# Designing a minibinder against a MaoC-like domain-containing protein

The target is a MaoC-like domain-containing protein.

Target sequence: MNEKEKNVQSIPMGQKAYYSKTISEADVTLFAGITGDSQPLSTNAEFAAATSAGRCAVQSELLASYTWPVSTEIASPGAVTIDQELTFYKPVYVGDTITVVGEVTRKVLEKKYVYVRTTVYNQNDEIVADGYVRELMQVH

Starting binder: RIVLLLPDEVGGHENYLLMFQDGNKVLTLFYSTRYEDTEDRRALIAAAKAGDDEETLRRLKEVAAQ

The two are predicted to dock like this:
């Protein structure tokens, strides 16, 4: 086993990691360009200003990707991410600051899975999203 | 719905990122032929490439339940 590589047994239940990000218009625009998914509410400030929200909303998929740093910190090196589910409760807008809290809540030793619960808070300490990321550990 | 084919930077394998919105949820799959190359995951990617949203979502939920 490589000293730097983690395995399913050595990652303790309840281990936490944190990631914070103030979301910029550039982040939203770059994500839309990379993925080909340009939504007017998230990429067009004039359109968003004309709606009842009044600001550009951040794409749900981009928000989901901001949970990956915490699962990577917990399980890497030595893991690959295999899937994720994230449920959204409140919109997030350009200019908002999110804080993601990852916590190991489940392990499946025979499959080498580690599940990291990922909870996303906004700058007002409100939960805006909650879900998990599943990591496949490469070493026993 | 986002389907992104990511070239394998270390050579020889296919990598996919699939993100699918289902109501107020986002379901994400990172599929690599290097790490988890199963018939279920290959079928999921094939449905996604065909643009069959109902089949893609159904298979994604099945893979997630494993």
């Amino acid at each position: 086993m490589n000293e730097k590589e983690k395995n399913v047994q050595s990652i303790p239940m309840g281990q936490k990691a944190y990631y914070s990000k103030t979301i910029s218009e550039a982040d939203v625009t770059l994500f839309a360009g990379i993925t080909g998914d340009s939504q007017p509410l998230s990429t067009n400030a004039e359109f968003a200003a004309a709606t009842s929200a009044g600001r550009c909303a951040v794409q749900s998929e981009l928000l989901a990707s901001y949970t990956w740093p915490v699962s990577t910190e917990i399980a890497s090196p030595g893991a690959v991410t295999i899937d994720q589910e994230l449920t959204f409760y409140k919109p997030v807008y350009v200019g908002d600051t999110i804080t993601v809290v990852g916590e190991v809540t489940r392990k499946v030793l025979e499959k080498k899975y580690v599940y990291v619960r990922t909870t996303v808070y906004n700058q007002n300490d409100e939960i805006v999203a909650d879900g998990y990321v599943r990591e496949l550990m490469q070493v026993h | 719905r986002i389907v992104l084919l990511l070239p394998d930077e270390v050579g020889g394998h296919e990598n996919y990122l699939l993100m699918f919105q289902d109501g107020n949820k986002v379901l994400t799959l990172f599929y690599s032929t290097r790490y988890e190359d199963t018939e279920d995951r290959r079928a999921l990617i094939a449905a996604a490439k065909a643009g069959d949203d109902e089949e893609t979502l159904r298979r994604l939920k099945e893979v997630a339940a494993q």

All structures and outcomes here are computed predictions, and none has been tested experimentally.

## Trial 1: N24->W + T28->S

The binder's loop residue N24 hydrogen-bonds to the backbone of target F88. T28, on the binder's third strand, rests against target Q84 and hydrogen-bonds to it through both backbone and side chain.

The predicted effect of this pair on binding is strongly negative, so the starting design remains the running best. No reliable bound structure emerges. Tryptophan lacks asparagine's amide and serine lacks threonine's methyl group, so either lost hydrogen bonding or lost packing could be responsible.

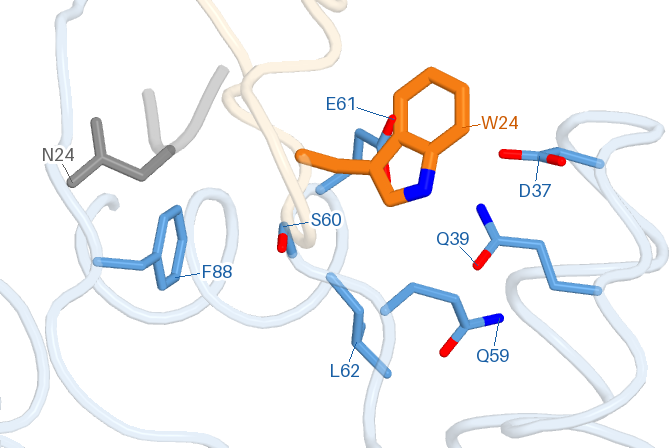
N24->W overlaid on the earlier pose, with the old side chain in gray, the new one in orange and target residues, including S60, E61 and F88, in blue. Dashes in these pictures mark polar contacts in a single prediction; only those that persist from model to model count as bonds in the text.

## Trial 2: I2->R + L17->F

I2, on the binder's first strand, nestles against target F31, T35 and E61. L17, on its second strand, leans on target W68.

With both substitutions present, the binder's hold is expected to stay about the same, and neither is kept. F17 still meets target W68, while R2 only grazes target D37. Binder E36 gains a hydrogen bond to target Y113. The isoleucine's packing may be dispensable, or the other changes may offset its loss.

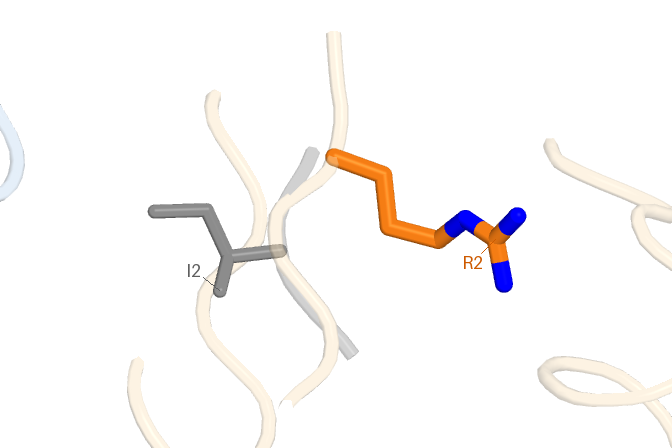
I2->R, with the old binder overlaid on the new pose and no target residue near enough to draw.

## Trial 3: N24->T + V26->S

Binder N24 bonds to the backbone of target F88. V26, on the third strand, sits among target S60, A64 and F88 and pairs its backbone with target L86.

This variant is predicted to leave the binder far less able to bind, and it is dropped. Its placement on the target is uncertain. One plausible cause is that small, polar serine poorly fills the largely nonpolar space around the valine, though the loop change may contribute.

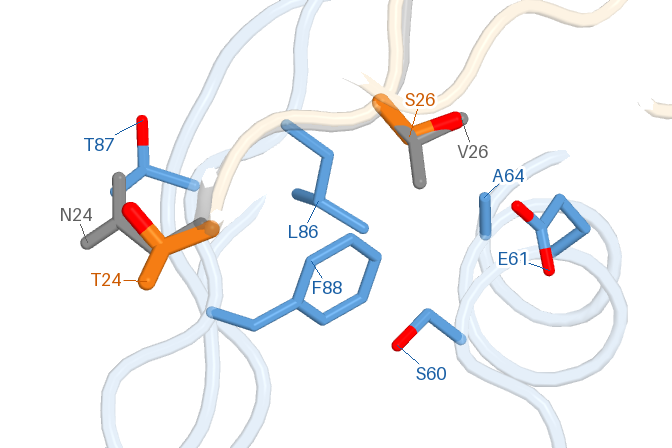
V26->S + N24->T beside target S60, A64, L86 and F88.

## Trial 4: V26->Y + Q66->E

V26 occupies the niche formed by target S60, A64 and F88. Q66, the binder's last residue, hydrogen-bonds through its backbone to target K111.

The modelled result is a binder likely looser than the running best, which stays unchanged. The new contacts cannot be assigned with confidence. Tyrosine may be too large for the niche, but its effect is inseparable from that of the added negative charge at the tail.

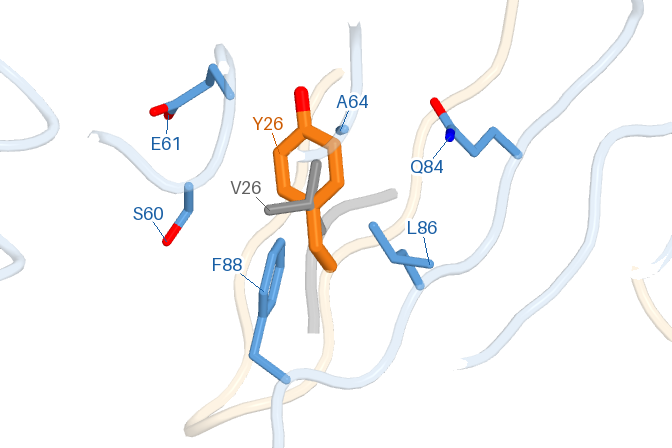
V26->Y among target S60, E61, A64 and F88.

## Trial 5: Q21->R + N24->Y

Q21, on the binder's second strand, only brushes target S60 and E61. Binder N24 holds the backbone of target F88 with both its own backbone and its side chain.

Engineered into the running best, these substitutions tighten predicted binding, and both are carried forward. R21 lies against target E61 and forms a salt bridge with it, while Y24 keeps only the backbone pairing with target F88. A long, positive side chain reaching an acidic one is the likeliest source of the gain, although neither substitution is tested alone.

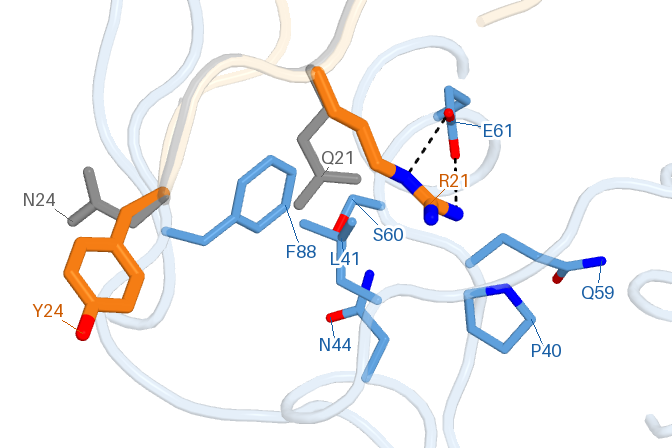
N24->Y + Q21->R near target P40, S60, E61 and F88.

## Trial 6: T28->E + V63->D + Q66->W

Binder T28 packs and hydrogen-bonds with target Q84. V63, in the binder's second helix, lightly touches target R134, and the backbone of Q66 bonds to target K111.

The computed effect on binding is strongly negative, and all three are discarded. There is no dependable complex to inspect. Glutamate is longer than threonine, charged and less inclined to form a strand, so it may disturb the pairing at target Q84.

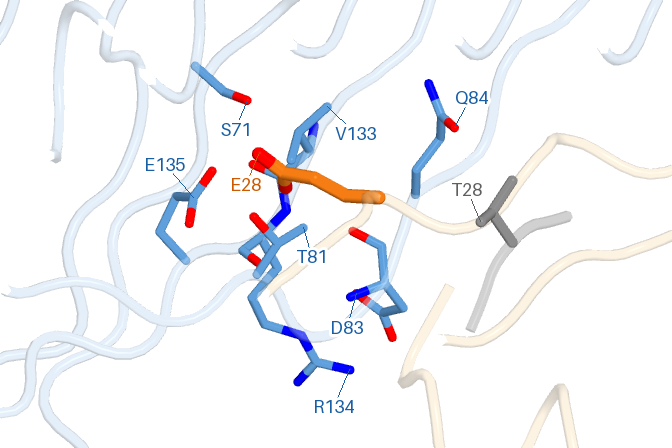
T28->E superimposed on the earlier pose, near target D83, Q84 and R134.

## Trial 7: L27->Q + F30->I + E36->A

On the binder's third strand, L27 contacts target E85, while F30 lies against target W68, T81 and I82 and pairs with the backbone of I82. Binder loop residue E36 touches target I82 and L136.

With these substitutions present, the binder's hold is expected to loosen greatly, so none is kept. Q27 adds a hydrogen bond to target E85, but I30 no longer reaches target W68 and A36 makes no lasting contact. Binder I2 also slips away from target F31 and T35. The new polar bond apparently cannot repay so much lost packing.

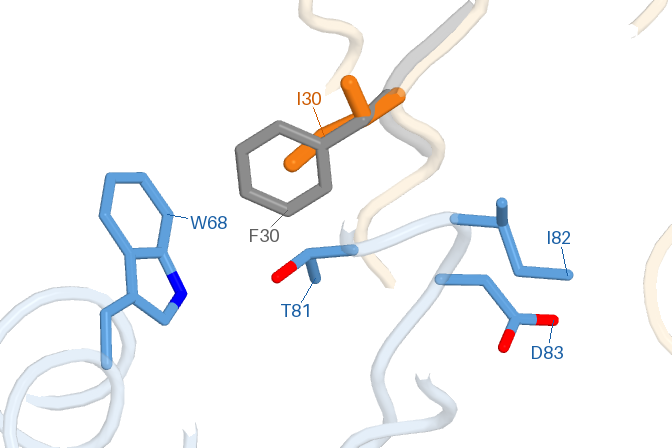
F30->I with target W68, T81, I82 and D83.

## Trial 8: K25->S + F30->T

K25, on the binder's third strand, lies along target E85 and T87 and forms a salt bridge with E85. Binder F30 covers target W68, T81 and I82.

The variant is predicted to be much less able to bind and is set aside. It has no well-defined position on the target. Removing a charge pair near one end of the strand and an aromatic ring near the other probably weakens both anchors.

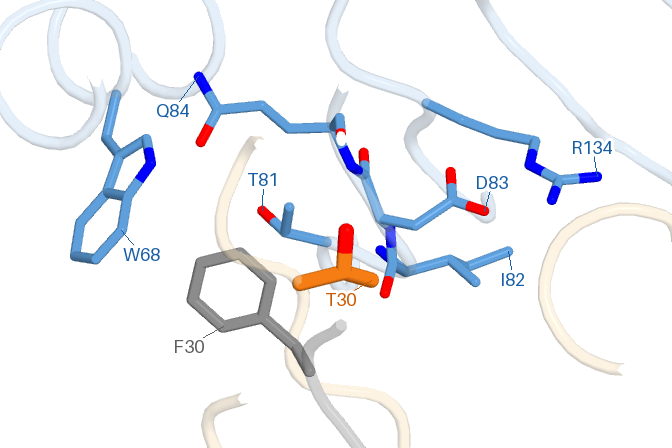
F30->T placed on the earlier pose, beside target W68, T81 and I82.

## Trial 9: E36->N + A64->M

Binder E36 rests on target I82 and L136. The binder's own A64, in its second helix, makes a backbone hydrogen bond to target R134.

The prediction is a binder likely tighter than the running best, and this variant takes its place. M64 keeps the bond to target R134 and adds packing against target D83, while N36 only skims target I82. Methionine's longer reach may explain the gain. Removing a negative charge from beside nonpolar target residues could also help.

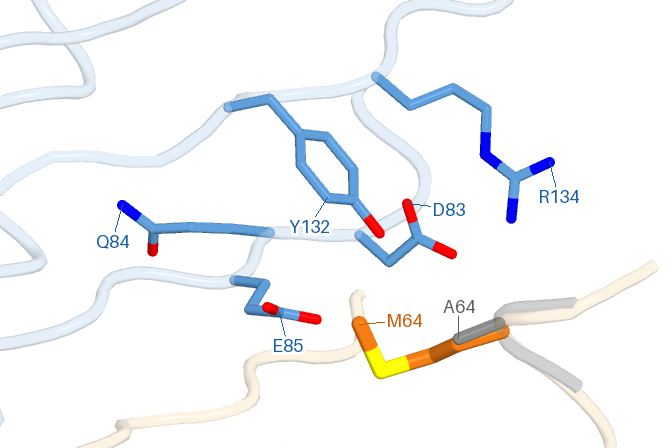
A64->M near target D83, E85, Y132 and R134.

## Trial 10: Y24->I + Y35->V

Both positions lie in binder loops. Y24 pairs its backbone with target F88, and Y35 sits against target V80 and Q138.

Built into the running best, this pair sharply loosens predicted binding and is not retained. No convincing bound arrangement appears. Valine may be too short to replace the tyrosine's contacts, and isoleucine, which branches close to the backbone, may suit the turn at position 24 poorly.

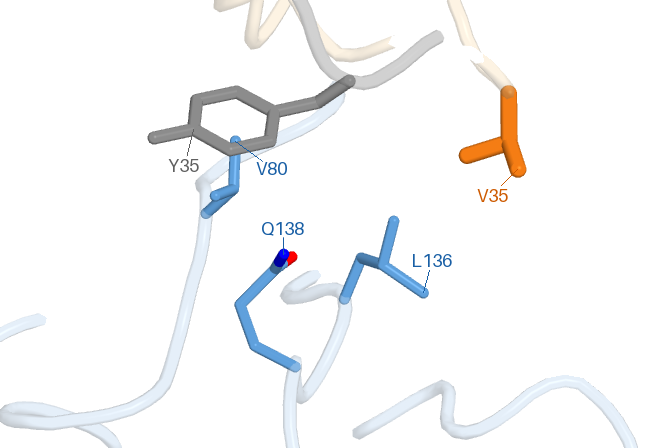
Y35->V overlaid on the earlier pose, with target V80, L136 and Q138.

## Trial 11: I2->T + K25->R + L29->Q

Binder I2 contacts target F31, T35 and E61, and K25 forms its salt bridge with target E85. L29, on the third strand, makes only glancing contact with target I82 and D83.

The effect on modelled binding is strongly negative, and the running best stands. Without a trustworthy complex, contacts cannot explain the loss. Arginine preserves the positive charge, but making two nonpolar strand residues polar might unsettle the binder's own fold.

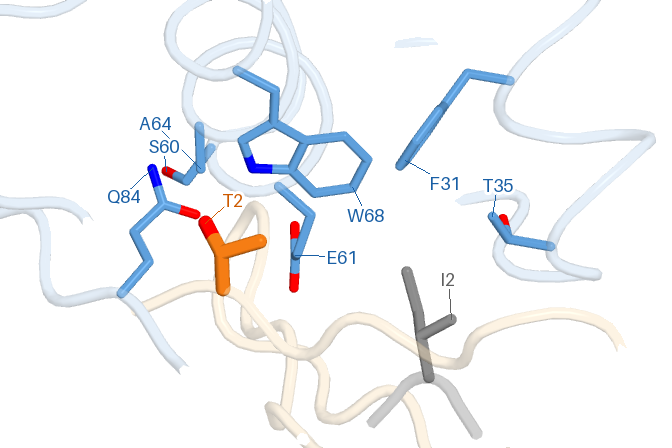
I2->T superimposed on the earlier pose, near target F31, T35 and E61.

## Trial 12: M19->H + V26->I

M19, on the binder's second strand, presses against target E61. Binder V26 is surrounded by target S60, E61, A64 and F88.

With this pair in place, the binder's hold is expected to slacken greatly, and both are rejected. The bound geometry is unresolved. Isoleucine is only one carbon larger than valine, so the niche may be very snug, although replacing flexible methionine with a polar ring could be just as costly.

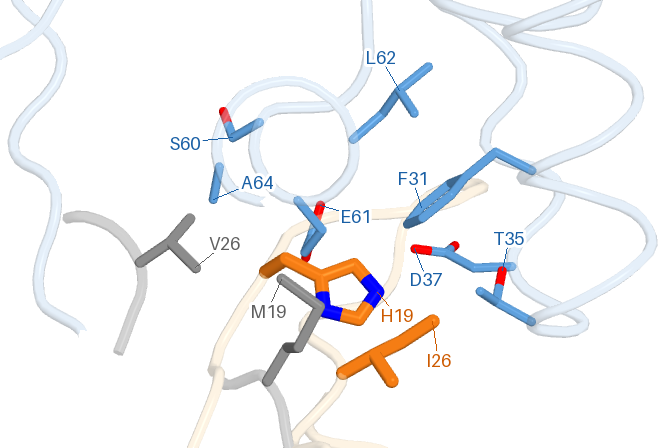
V26->I + M19->H placed on the earlier pose, with target T35, S60, E61 and A64.

## Trial 13: I2->K + V26->Y + Q66->Y

Binder I2 touches target F31, T35 and E61, and V26 fills its niche beside target A64. In the running best, the backbone of Q66 bonds to target R134.

This variant is predicted to bind far less well and goes no further. K2 forms salt bridges with target D37 and E61, and the backbone of Y66 bonds to target K111. Y26 keeps its backbone pairing but loses target S60 and A64, while binder T28 stops packing against target Q84. This suggests that the bulky ring disturbs the strand's seating, at a cost the new salt bridges cannot cover.

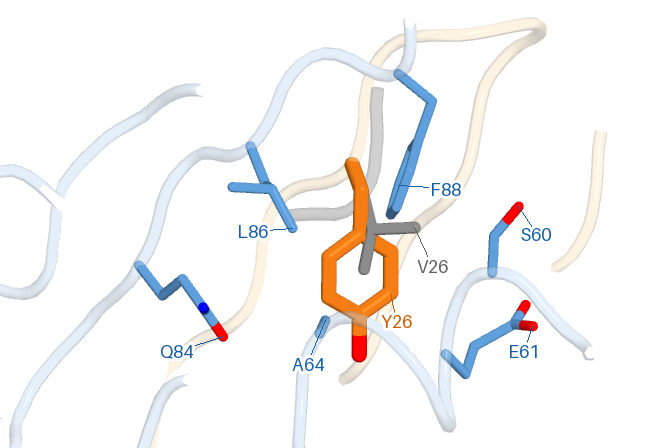
V26->Y beside target S60, A64, Q84 and F88.

## Trial 14: V26->I + L29->M

On the binder's third strand, V26 fits against target S60, E61, A64 and F88, while L29 scarcely reaches target I82 and D83.

The computed outcome is a binder likely much looser than the running best, so neither substitution is kept. No clear binding mode is found. A second loss involving V26->I strengthens the suspicion that the niche has little spare room, though again the substitution has a partner.

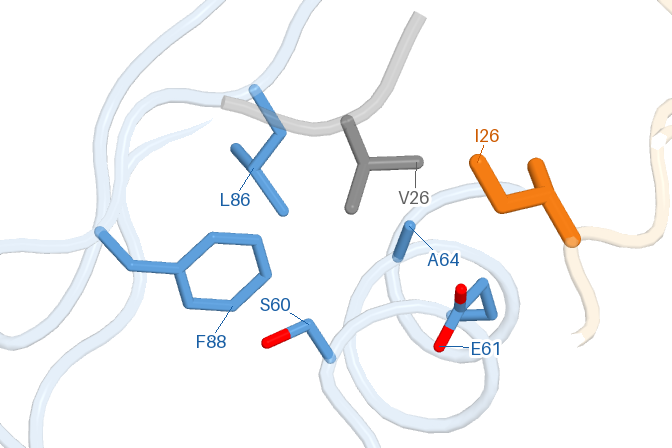
V26->I overlaid on the earlier pose, among target S60, A64, L86 and F88.

## Trial 15: R21->E + L27->A

In the running best, binder R21 now only brushes target Q39, S60 and E61. Binder L27 lies against target E85.

Introduced together, these substitutions greatly loosen predicted binding and are discarded. The complex is too uncertain to show new contacts. Glutamate may be repelled by target E61, and alanine probably gives up the packing that leucine supplies.

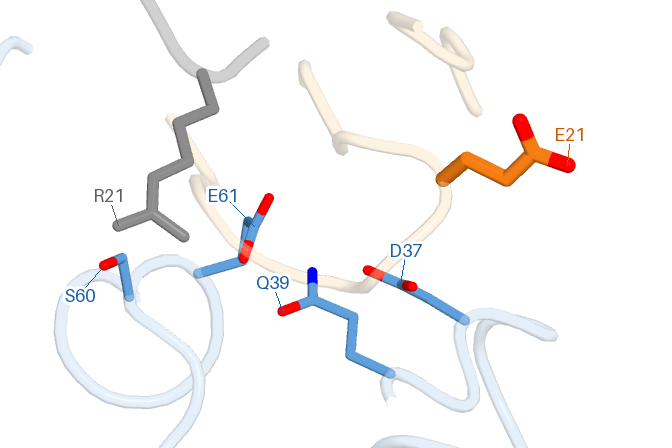
R21->E superimposed on the earlier pose, near target D37, Q39, S60 and E61.

## Trial 16: D8->S + Y24->N + R41->N

D8, on the binder's first strand, has no persistent target contact. Y24 pairs its backbone with target F88, and R41, in the binder's first helix, just grazes target I82.

The predicted effect on binding is positive, and all three are kept. The restored N24 regains its side-chain hydrogen bond to the backbone of target F88, and binder Y35 picks up contact with target V139. Neither S8 nor N41 steadily touches the target.

The recovered bond is a plausible contributor. So is removing binder R41, which in the starting design sits near another positive charge, target R134.

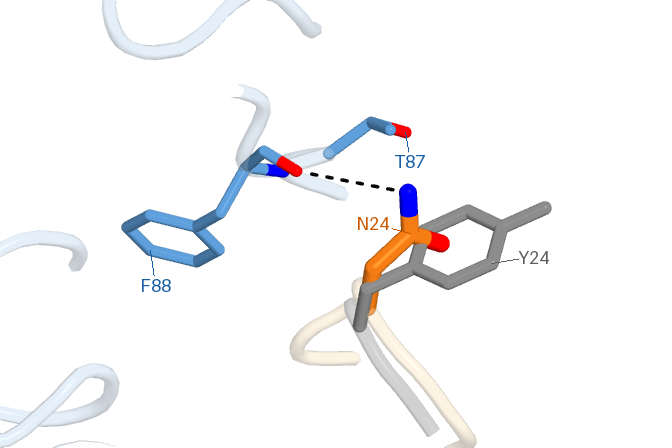
Y24->N beside target T87 and F88.

## The final design

The design from trial 16 is the overall best: RIVLLLPSEVGGHENYLLMFRDGNKVLTLFYSTRYNDTEDNRALIAAAKAGDDEETLRRLKEVMAQ

It carries D8->S + Q21->R + E36->N + R41->N + A64->M, with position 24 back at its original asparagine. It is predicted to bind far better than the starting design, and its interface is modelled with confidence.

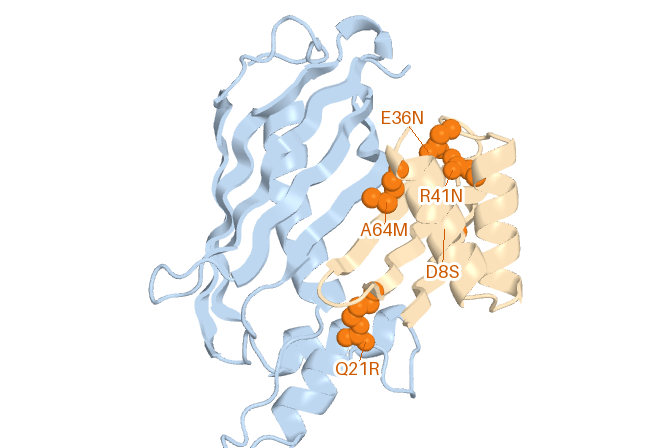
The final complex, with the target in pale blue, the binder in pale orange and side chains that differ from the start as orange spheres.

## What this target wants from a binder

The predictions favor a binder that pairs with the edge of a target strand. The backbones of binder positions 24, 26, 28 and 30 hydrogen-bond to target F88, L86, Q84 and I82, respectively. Because every trial changes several residues, the preferences for individual side chains are inferences.

Along that stretch, the favored binder residues are a compact valine at 26 beside target S60, A64 and F88, threonine at 28 for target Q84, and an aromatic phenylalanine at 30 to reach target W68. Asparagine at 24 offers an extra hydrogen bond, though tyrosine is tolerated. Between these anchors, binder K25 supplies a positive charge for target E85, and L27 packs against the same residue.

Around the strand, the predictions favor nonpolar side chains at binder positions 17 and 19, tyrosine at 35 against target V80, and methionine at 64 across target D83 and E85. They also lean toward arginine at 21 near target E61 and neutral residues at 36 and 41.

They disfavor enlarging binder V26 or making it polar, shrinking F30, and placing acidic residues at 21 or 28. New hydrogen bonds and salt bridges do not appear to make up for lost packing along the paired strand, and the predicted gains all come from designs that leave binder residues 25 to 30 intact.